Mutational analysis of a minibinder designed against a putative pre-16S rRNA nuclease

The target is a putative pre-16S rRNA nuclease from an Actinomycetota bacterium.

Target sequence: MSLPSGRRLAIDFGQVRSGIAISDALGMIATPLETIDTPKLLARIGELAREFDLHTIYLGLPTHLSGSEGESARLVRHFADQLVEQKIAPIFLVDERLSSKSAEQSKGMVERFGIDAVAAAHILDFALTGERNTGKRFGEAVNA

Starting binder sequence: VKSEEEIIEEEAEDVVNIEMKFLRYEFEKEGREPSPEELERMRRKLRKVILARLRRLVREYLAAQAQ

This is the structural model for those sequences.
Amino acid sequence: MSLPSGRRLAIDFGQVRSGIAISDALGMIATPLETIDTPKLLARIGELAREFDLHTIYLGLPTHLSGSEGESARLVRHFADQLVEQKIAPIFLVDERLSSKSAEQSKGMVERFGIDAVAAAHILDFALTGERNTGKRFGEAVNA
Amino acid sequence: VKSEEEIIEEEAEDVVNIEMKFLRYEFEKEGREPSPEELERMRRKLRKVILARLRRLVREYLAAQAQ
């Protein structure tokens, strides 16, 4: 019997603040974790990796509706490259156009976790749904 | 060695703890203090829902792996 194992992490990267969400240890249910100052993000992910068995890190990729990528996407890809160098877990990019349908956020969740962490939880929930549909990591792999 | 069901129940408990903290925050915003009996009743209902959800999601995941 082979239950899925390992927590999945998702990042809503921003220039000033970033959001973090985490799954249960089976990788099924996404919850917001925190909003953090972006300069502290890399170190914080390292702390989480020492605390939990991380299976995958999902990183939201902002794109225009046309599918083109602007400055925000370039910054995300740069952060992804830095994160891959840490050798913590496989890094996958999730197109944020695919997860942008949630306008039903509770004021309480935003007040407790911050809007970026709640956005990260939506990214993670979408990625976990993709994993359940295919049995594989969702999104675009970042080269190691 | 824990059984599959024991593992699922433990993870459900973690999710329930998180959700209960959110529910308590909502009560605090409204200036209400639920009784211990109310909290226990809410926790039991939430646990049922979370367990059912987690079991379903795990089954779906395993089914996709078995294709």

All structures and binding changes described here are computational predictions, not experimental observations.

In round 1, the binder carrying Leu62Ile and Ala64Leu is predicted to associate with the target about as well as the reference, meaning the best design so far, here the starting sequence. Position 62, on the binder's second helix, exchanges target Leu3 for Met1, while Leu64 rests against target Arg132, which alanine only grazed. The added contact brings no evident benefit, and neither mutation is kept.

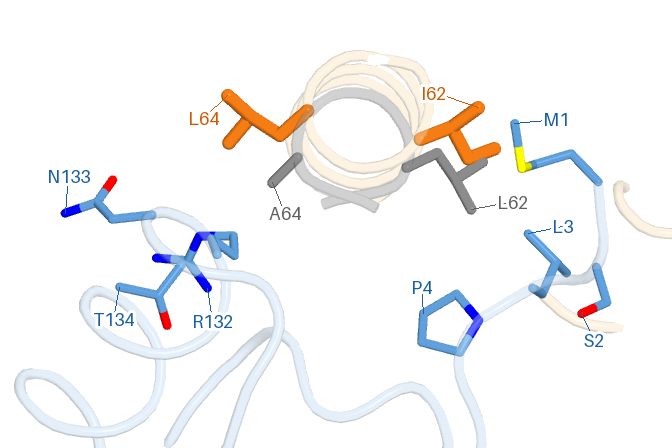
Leu62Ile and Ala64Leu near target Met1, Leu3 and Arg132, with old side chains in gray, new ones in orange and target residues in blue. These views use one predicted model apiece and draw its polar contacts as dashes; the text counts only contacts that most of the models share.

In round 2, the Glu26Tyr change is predicted to be neutral for binding. On the first helix, the glutamate brushes target Gly108, and the tyrosine instead brushes Arg112 and Phe113. Such glancing contacts probably contribute little, and the reference stands.

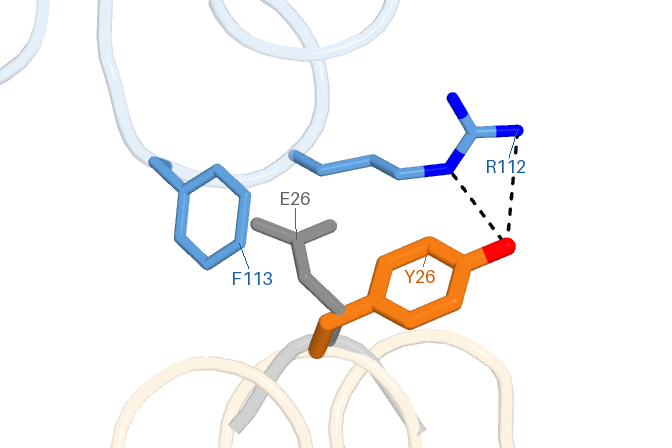
Glu26Tyr near target Arg112 and Phe113, with the old binder laid onto the new pose.

In round 3, the Tyr61Arg/Gln67Ile variant's predicted affinity decreases. Tyr61 lies against target Pro4, Met28 and Arg132, whereas Gln67, at the binder's tip, has no stable partner. The variant cannot be placed reliably on the target. Replacing an aromatic ring with a positive charge near Arg132 is a plausible cause, though the mutations are not separated. Both are discarded.

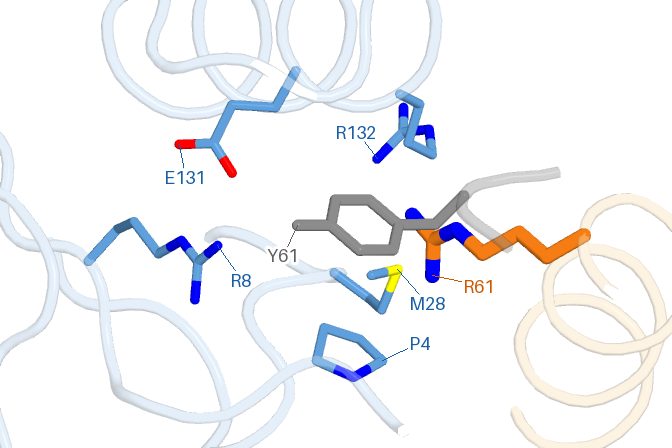
Tyr61Arg near target Pro4, Met28 and Arg132, with the variant laid onto the earlier design's pose.

In round 4, Ile18Leu with Glu19Lys likely makes a tighter binder than the reference, according to the prediction. Both positions lie on the first helix. Leu18 keeps the isoleucine's contact with Thr31, on a target strand, and Lys19 hydrogen-bonds to the same threonine, where the glutamate had no lasting contact. The new bond could explain the gain, but so could a better fit of leucine, which also favors helices more than isoleucine does. The pair enters the reference.

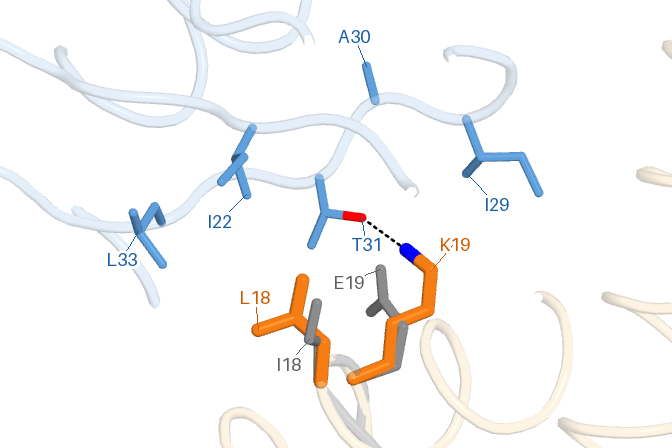
Ile18Leu and Glu19Lys near target Ile22, Ile29 and Thr31, with the old binder laid onto the new pose.

In round 5, should the binder carry Glu11Lys and Gln65Pro, its affinity is expected to fall steeply. Glu11 hydrogen-bonds to the backbone of target Ala25 and lies against Ala25 and Leu26, although it is close to the like-charged Asp24. Gln65 only skims target Gly135. No dependable binding pose emerges. Lysine may fail to reproduce the backbone bond, and proline may distort the end of the second helix. Neither is retained.

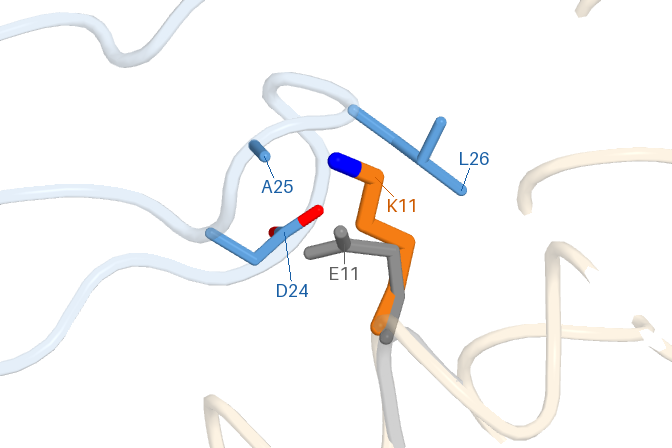
Glu11Lys near target Asp24, Ala25 and Leu26, with the variant laid onto the earlier design's pose.

In round 6, Glu11Gln with Glu26Tyr makes the predicted interaction stronger than that of the reference. Gln11 preserves the bond to the target's Ala25 backbone and the contacts with Ala25 and Leu26, without placing a negative charge beside Asp24. Tyr26 stays against target Arg112 but gives up the salt bridge that Glu26 makes in this reference, and binder Val15 gains contact with Ile29. Since Glu26Tyr alone was neutral in an earlier background, relief of repulsion at position 11 is the likelier explanation. Both mutations are carried forward.

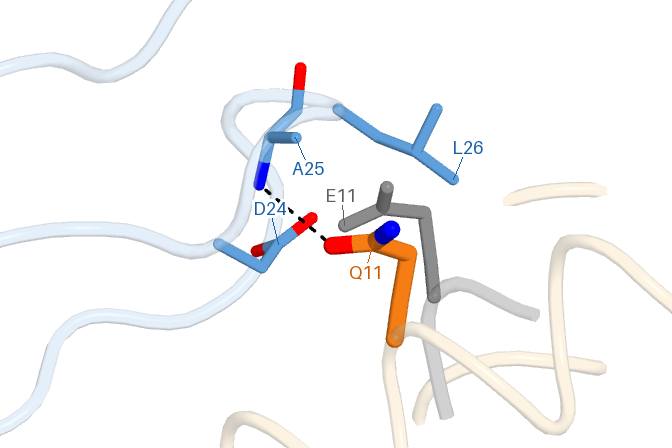
Glu11Gln beside target Asp24, Ala25 and Leu26.

In round 7, association of the binder carrying Asp14Ala and Val15Ala is predicted to be strongly disfavored relative to the reference. Asp14 forms a salt bridge with target Arg7, and Val15 sits against Asp24 and Ile29. Alanine supplies neither the charge nor the bulk, and the variant has no reliable placement. Either loss, or both, may be responsible, so the two original residues stay.

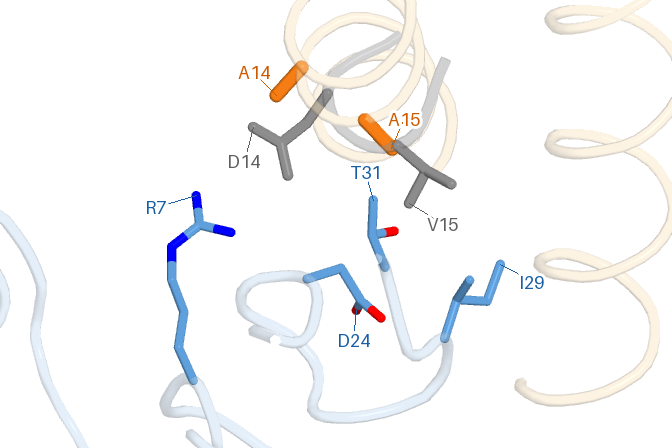
Asp14Ala and Val15Ala near target Arg7, Asp24 and Ile29.

In round 8, the combined Leu57Asp and Gln65Asn change severely hurts predicted binding. Leu57, on the second helix, lies against target Met28 and Arg132, whereas aspartate scarcely reaches Met28 and makes no salt bridge with the arginine. Position 65 has no consistent contact in either form. The first helix also rearranges its contacts, with Ile7 leaving target Leu26 and Asp14 bonding to the Ala25 backbone. A short, charged side chain on a hydrophobic surface is the probable liability, and the variant is set aside.

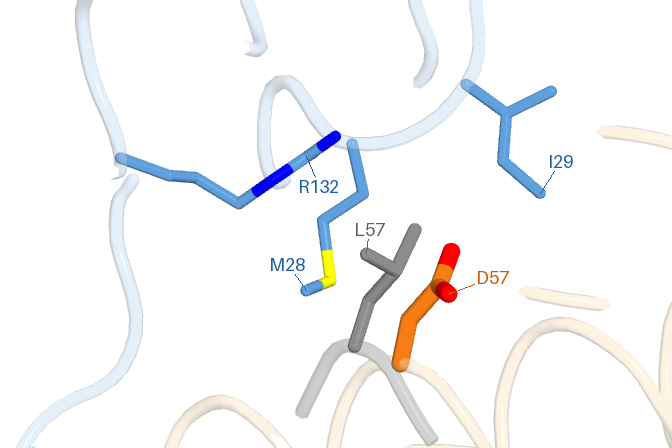
Leu57Asp near target Met28, Ile29 and Arg132.

In round 9, the computed affinity of the Arg53Tyr/Tyr61Phe variant decreases sharply. In the reference, Arg53 leans on target Ile29, and Tyr61 on Pro4 and Met28. The variant yields no trustworthy pose, so its contacts cannot explain the result. Exchanging flexible, charged arginine for a rigid ring is chemically more drastic than removing a hydroxyl, but this round cannot apportion the effect. The reference is unchanged.

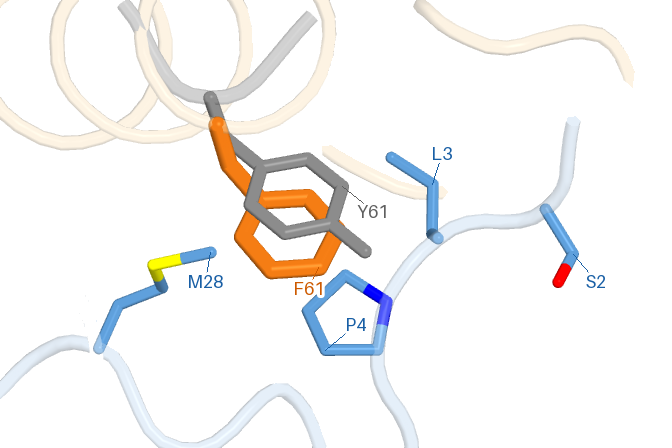
Tyr61Phe near target Leu3, Pro4 and Met28.

In round 10, Tyr25His likely leaves the binder neither tighter nor looser in the model. The tyrosine makes only marginal contact with target Phe113, as does the histidine with Arg112. This part of the first helix appears peripheral, and Tyr25 remains.

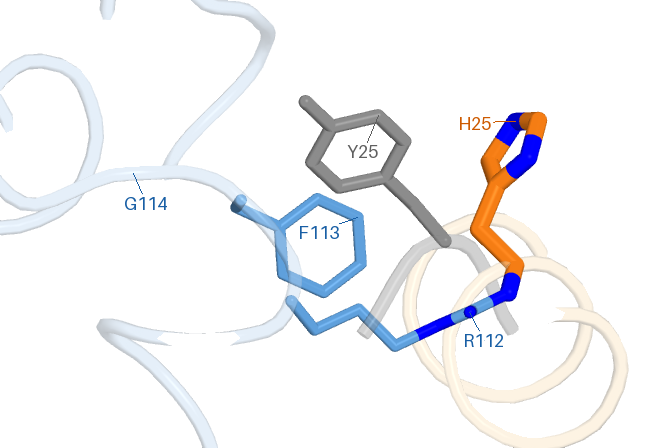
Tyr25His near target Arg112, Phe113 and Gly114.

In round 11, if the binder carries Ile7Arg and Gln11Met, a large fall in affinity is expected. Ile7, early in the first helix, nestles among target Met1, Leu3 and Leu26, a nonpolar patch poorly suited to arginine. Methionine, for its part, lacks the amide with which Gln11 bonds to the Ala25 backbone. Either could account for the absence of a credible pose, and both are dropped.

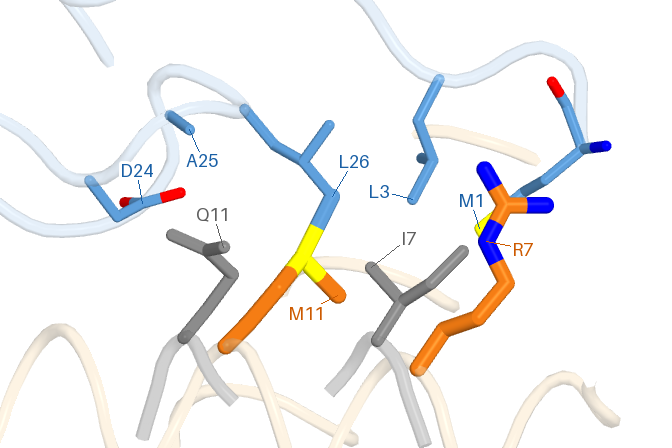
Ile7Arg and Gln11Met near target Met1, Leu3, Ala25 and Leu26.

In round 12, Tyr61Phe with Leu62Tyr makes the modelled interaction neither stronger nor weaker. Phe61 retains target Pro4 and Met28 and adds Leu3, which Tyr62 touches as the leucine did. Binder Val58 gains Leu3 while Ile7 loses it, and Tyr26 picks up Phe113. The Tyr61 hydroxyl seems dispensable in this setting, which points toward Arg53Tyr as the problem in round 9. The pair is not adopted.

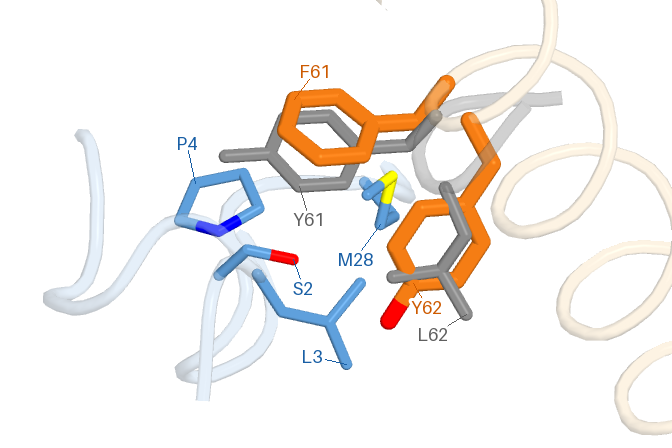
Tyr61Phe and Leu62Tyr near target Leu3, Pro4 and Met28.

In round 13, association of the binder carrying Leu54Met is predicted to be strongly favored over the reference. Leu54, on the second helix, contacts Met28 and Ile29 in a target loop; methionine keeps both and also reaches Asp24. Binder Leu18 gains target Ile22, Leu57 gains Ile29 and Val58 gains Met28, although Ile50 loses Ile29. The longer, unbranched side chain probably adapts to the loop and lets both helices seat more closely. As the only mutation, Met54 can be credited with the gain, and it joins the reference.

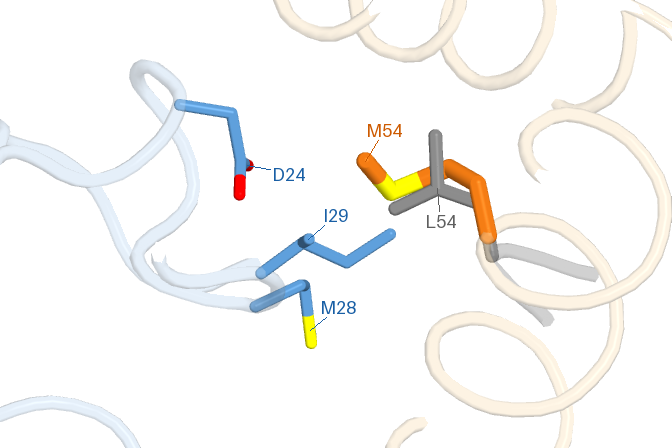
Leu54Met against target Asp24, Met28 and Ile29.

In round 14, the Gln67Leu change has essentially no effect on predicted binding. Neither side chain at the binder's C-terminus engages the target steadily, so the added hydrophobicity presumably has nothing to act on. Gln67 is kept.

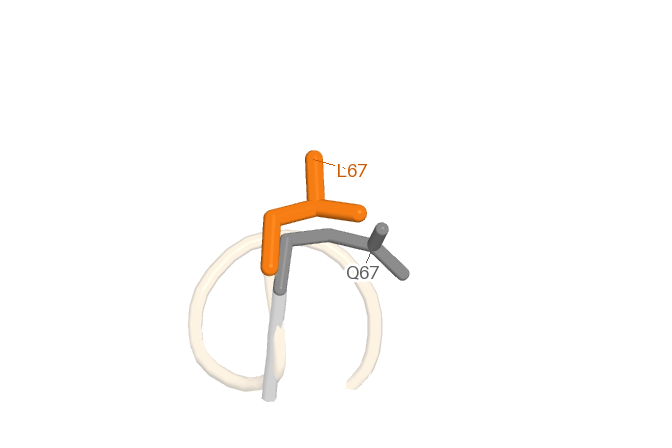
Gln67Leu, with no target residue close enough to be drawn.

In round 15, the Met54Ile/Tyr61Phe variant's predicted affinity decreases greatly. Ile54 still touches target Met28 and Ile29 but no longer reaches Asp24. Phe61 keeps Leu3 and moves from Pro4 and Met28 to Ser2. Despite new contacts at binder Asp14 and Lys21, Gln11 loses its backbone bond, Phe22 loses target Ala117 and Leu62 loses Leu3. Because Phe61 was tolerated in round 12, the shorter, branched isoleucine is the likelier cause of this shift, although it is not tested alone. The reference keeps Met54 and Tyr61.

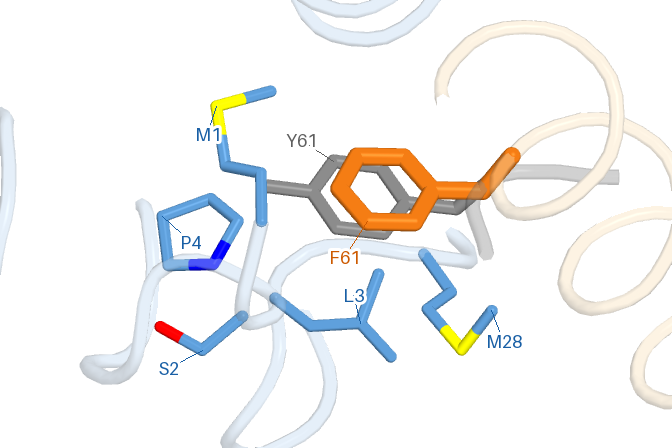
Tyr61Phe near target Ser2, Leu3, Pro4 and Met28.

In round 16, Lys21Arg likely gives a binder about as tight as the reference, by prediction. Lys21, on the first helix, has no regular partner, whereas arginine lies against target Leu33 and forms a salt bridge with Glu51. Binder Tyr25 also gains contact with Glu34 and a bond to the Thr35 backbone. Arg21 approaches the like-charged target Arg44, however, which may offset these additions. The mutation is not taken up.

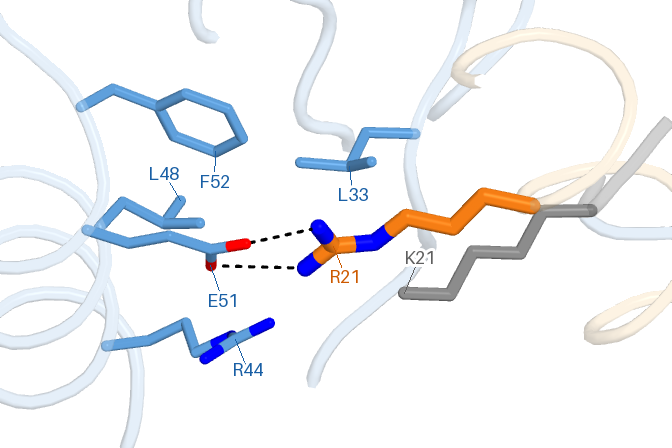
Lys21Arg near target Leu33, Arg44 and Glu51.

The best design overall is that of round 13, carrying Glu11Gln, Ile18Leu, Glu19Lys, Glu26Tyr and Leu54Met. It is predicted to bind far better than the starting design, with a confidently modelled interface.

Final binder sequence: VKSEEEIIEEQAEDVVNLKMKFLRYYFEKEGREPSPEELERMRRKLRKVILARMRRLVREYLAAQAQ

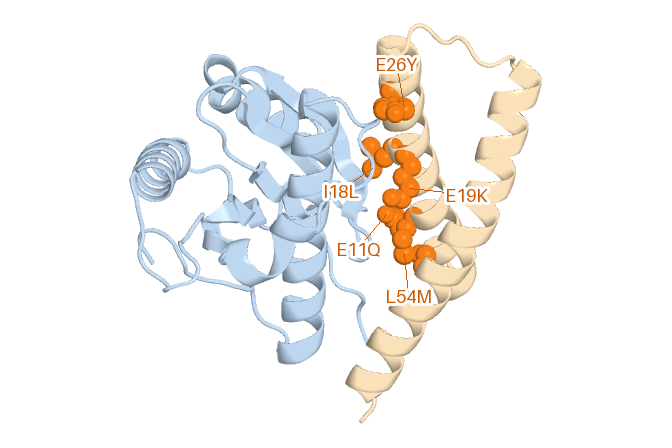
The final complex, with the target in pale blue, the binder in pale orange and side chains that differ from the start as orange spheres.

The predictions favor a binder whose two helices cover the target's Asp24 to Ile29 loop and the nearby Leu3 and Pro4 with largely nonpolar side chains. The clearest preference is for flexible methionine at binder position 54, accompanied by Ile7, Val15, Leu57, Val58 and an aromatic residue at 61. Further along the first helix, Leu18 and Lys19 meet target Thr31, and Phe22 lies against Pro32, Ala117 and Val118.

Among polar residues, the predictions favor neutral glutamine at binder position 11, which bonds to the target's Ala25 backbone without repelling Asp24. They also support keeping Asp14 opposite target Arg7, and Arg53, which pairs with Asp125 in the final model. Changes to avoid, all inferred from paired mutations, are charges at 7, 57 or 61, lysine or methionine at 11, alanines at 14 and 15, tyrosine at 53, isoleucine at 54 and possibly proline at 65. The substitutions tried at 21, 25, 62, 64 and 67 offer no predicted gain, even where they add contacts.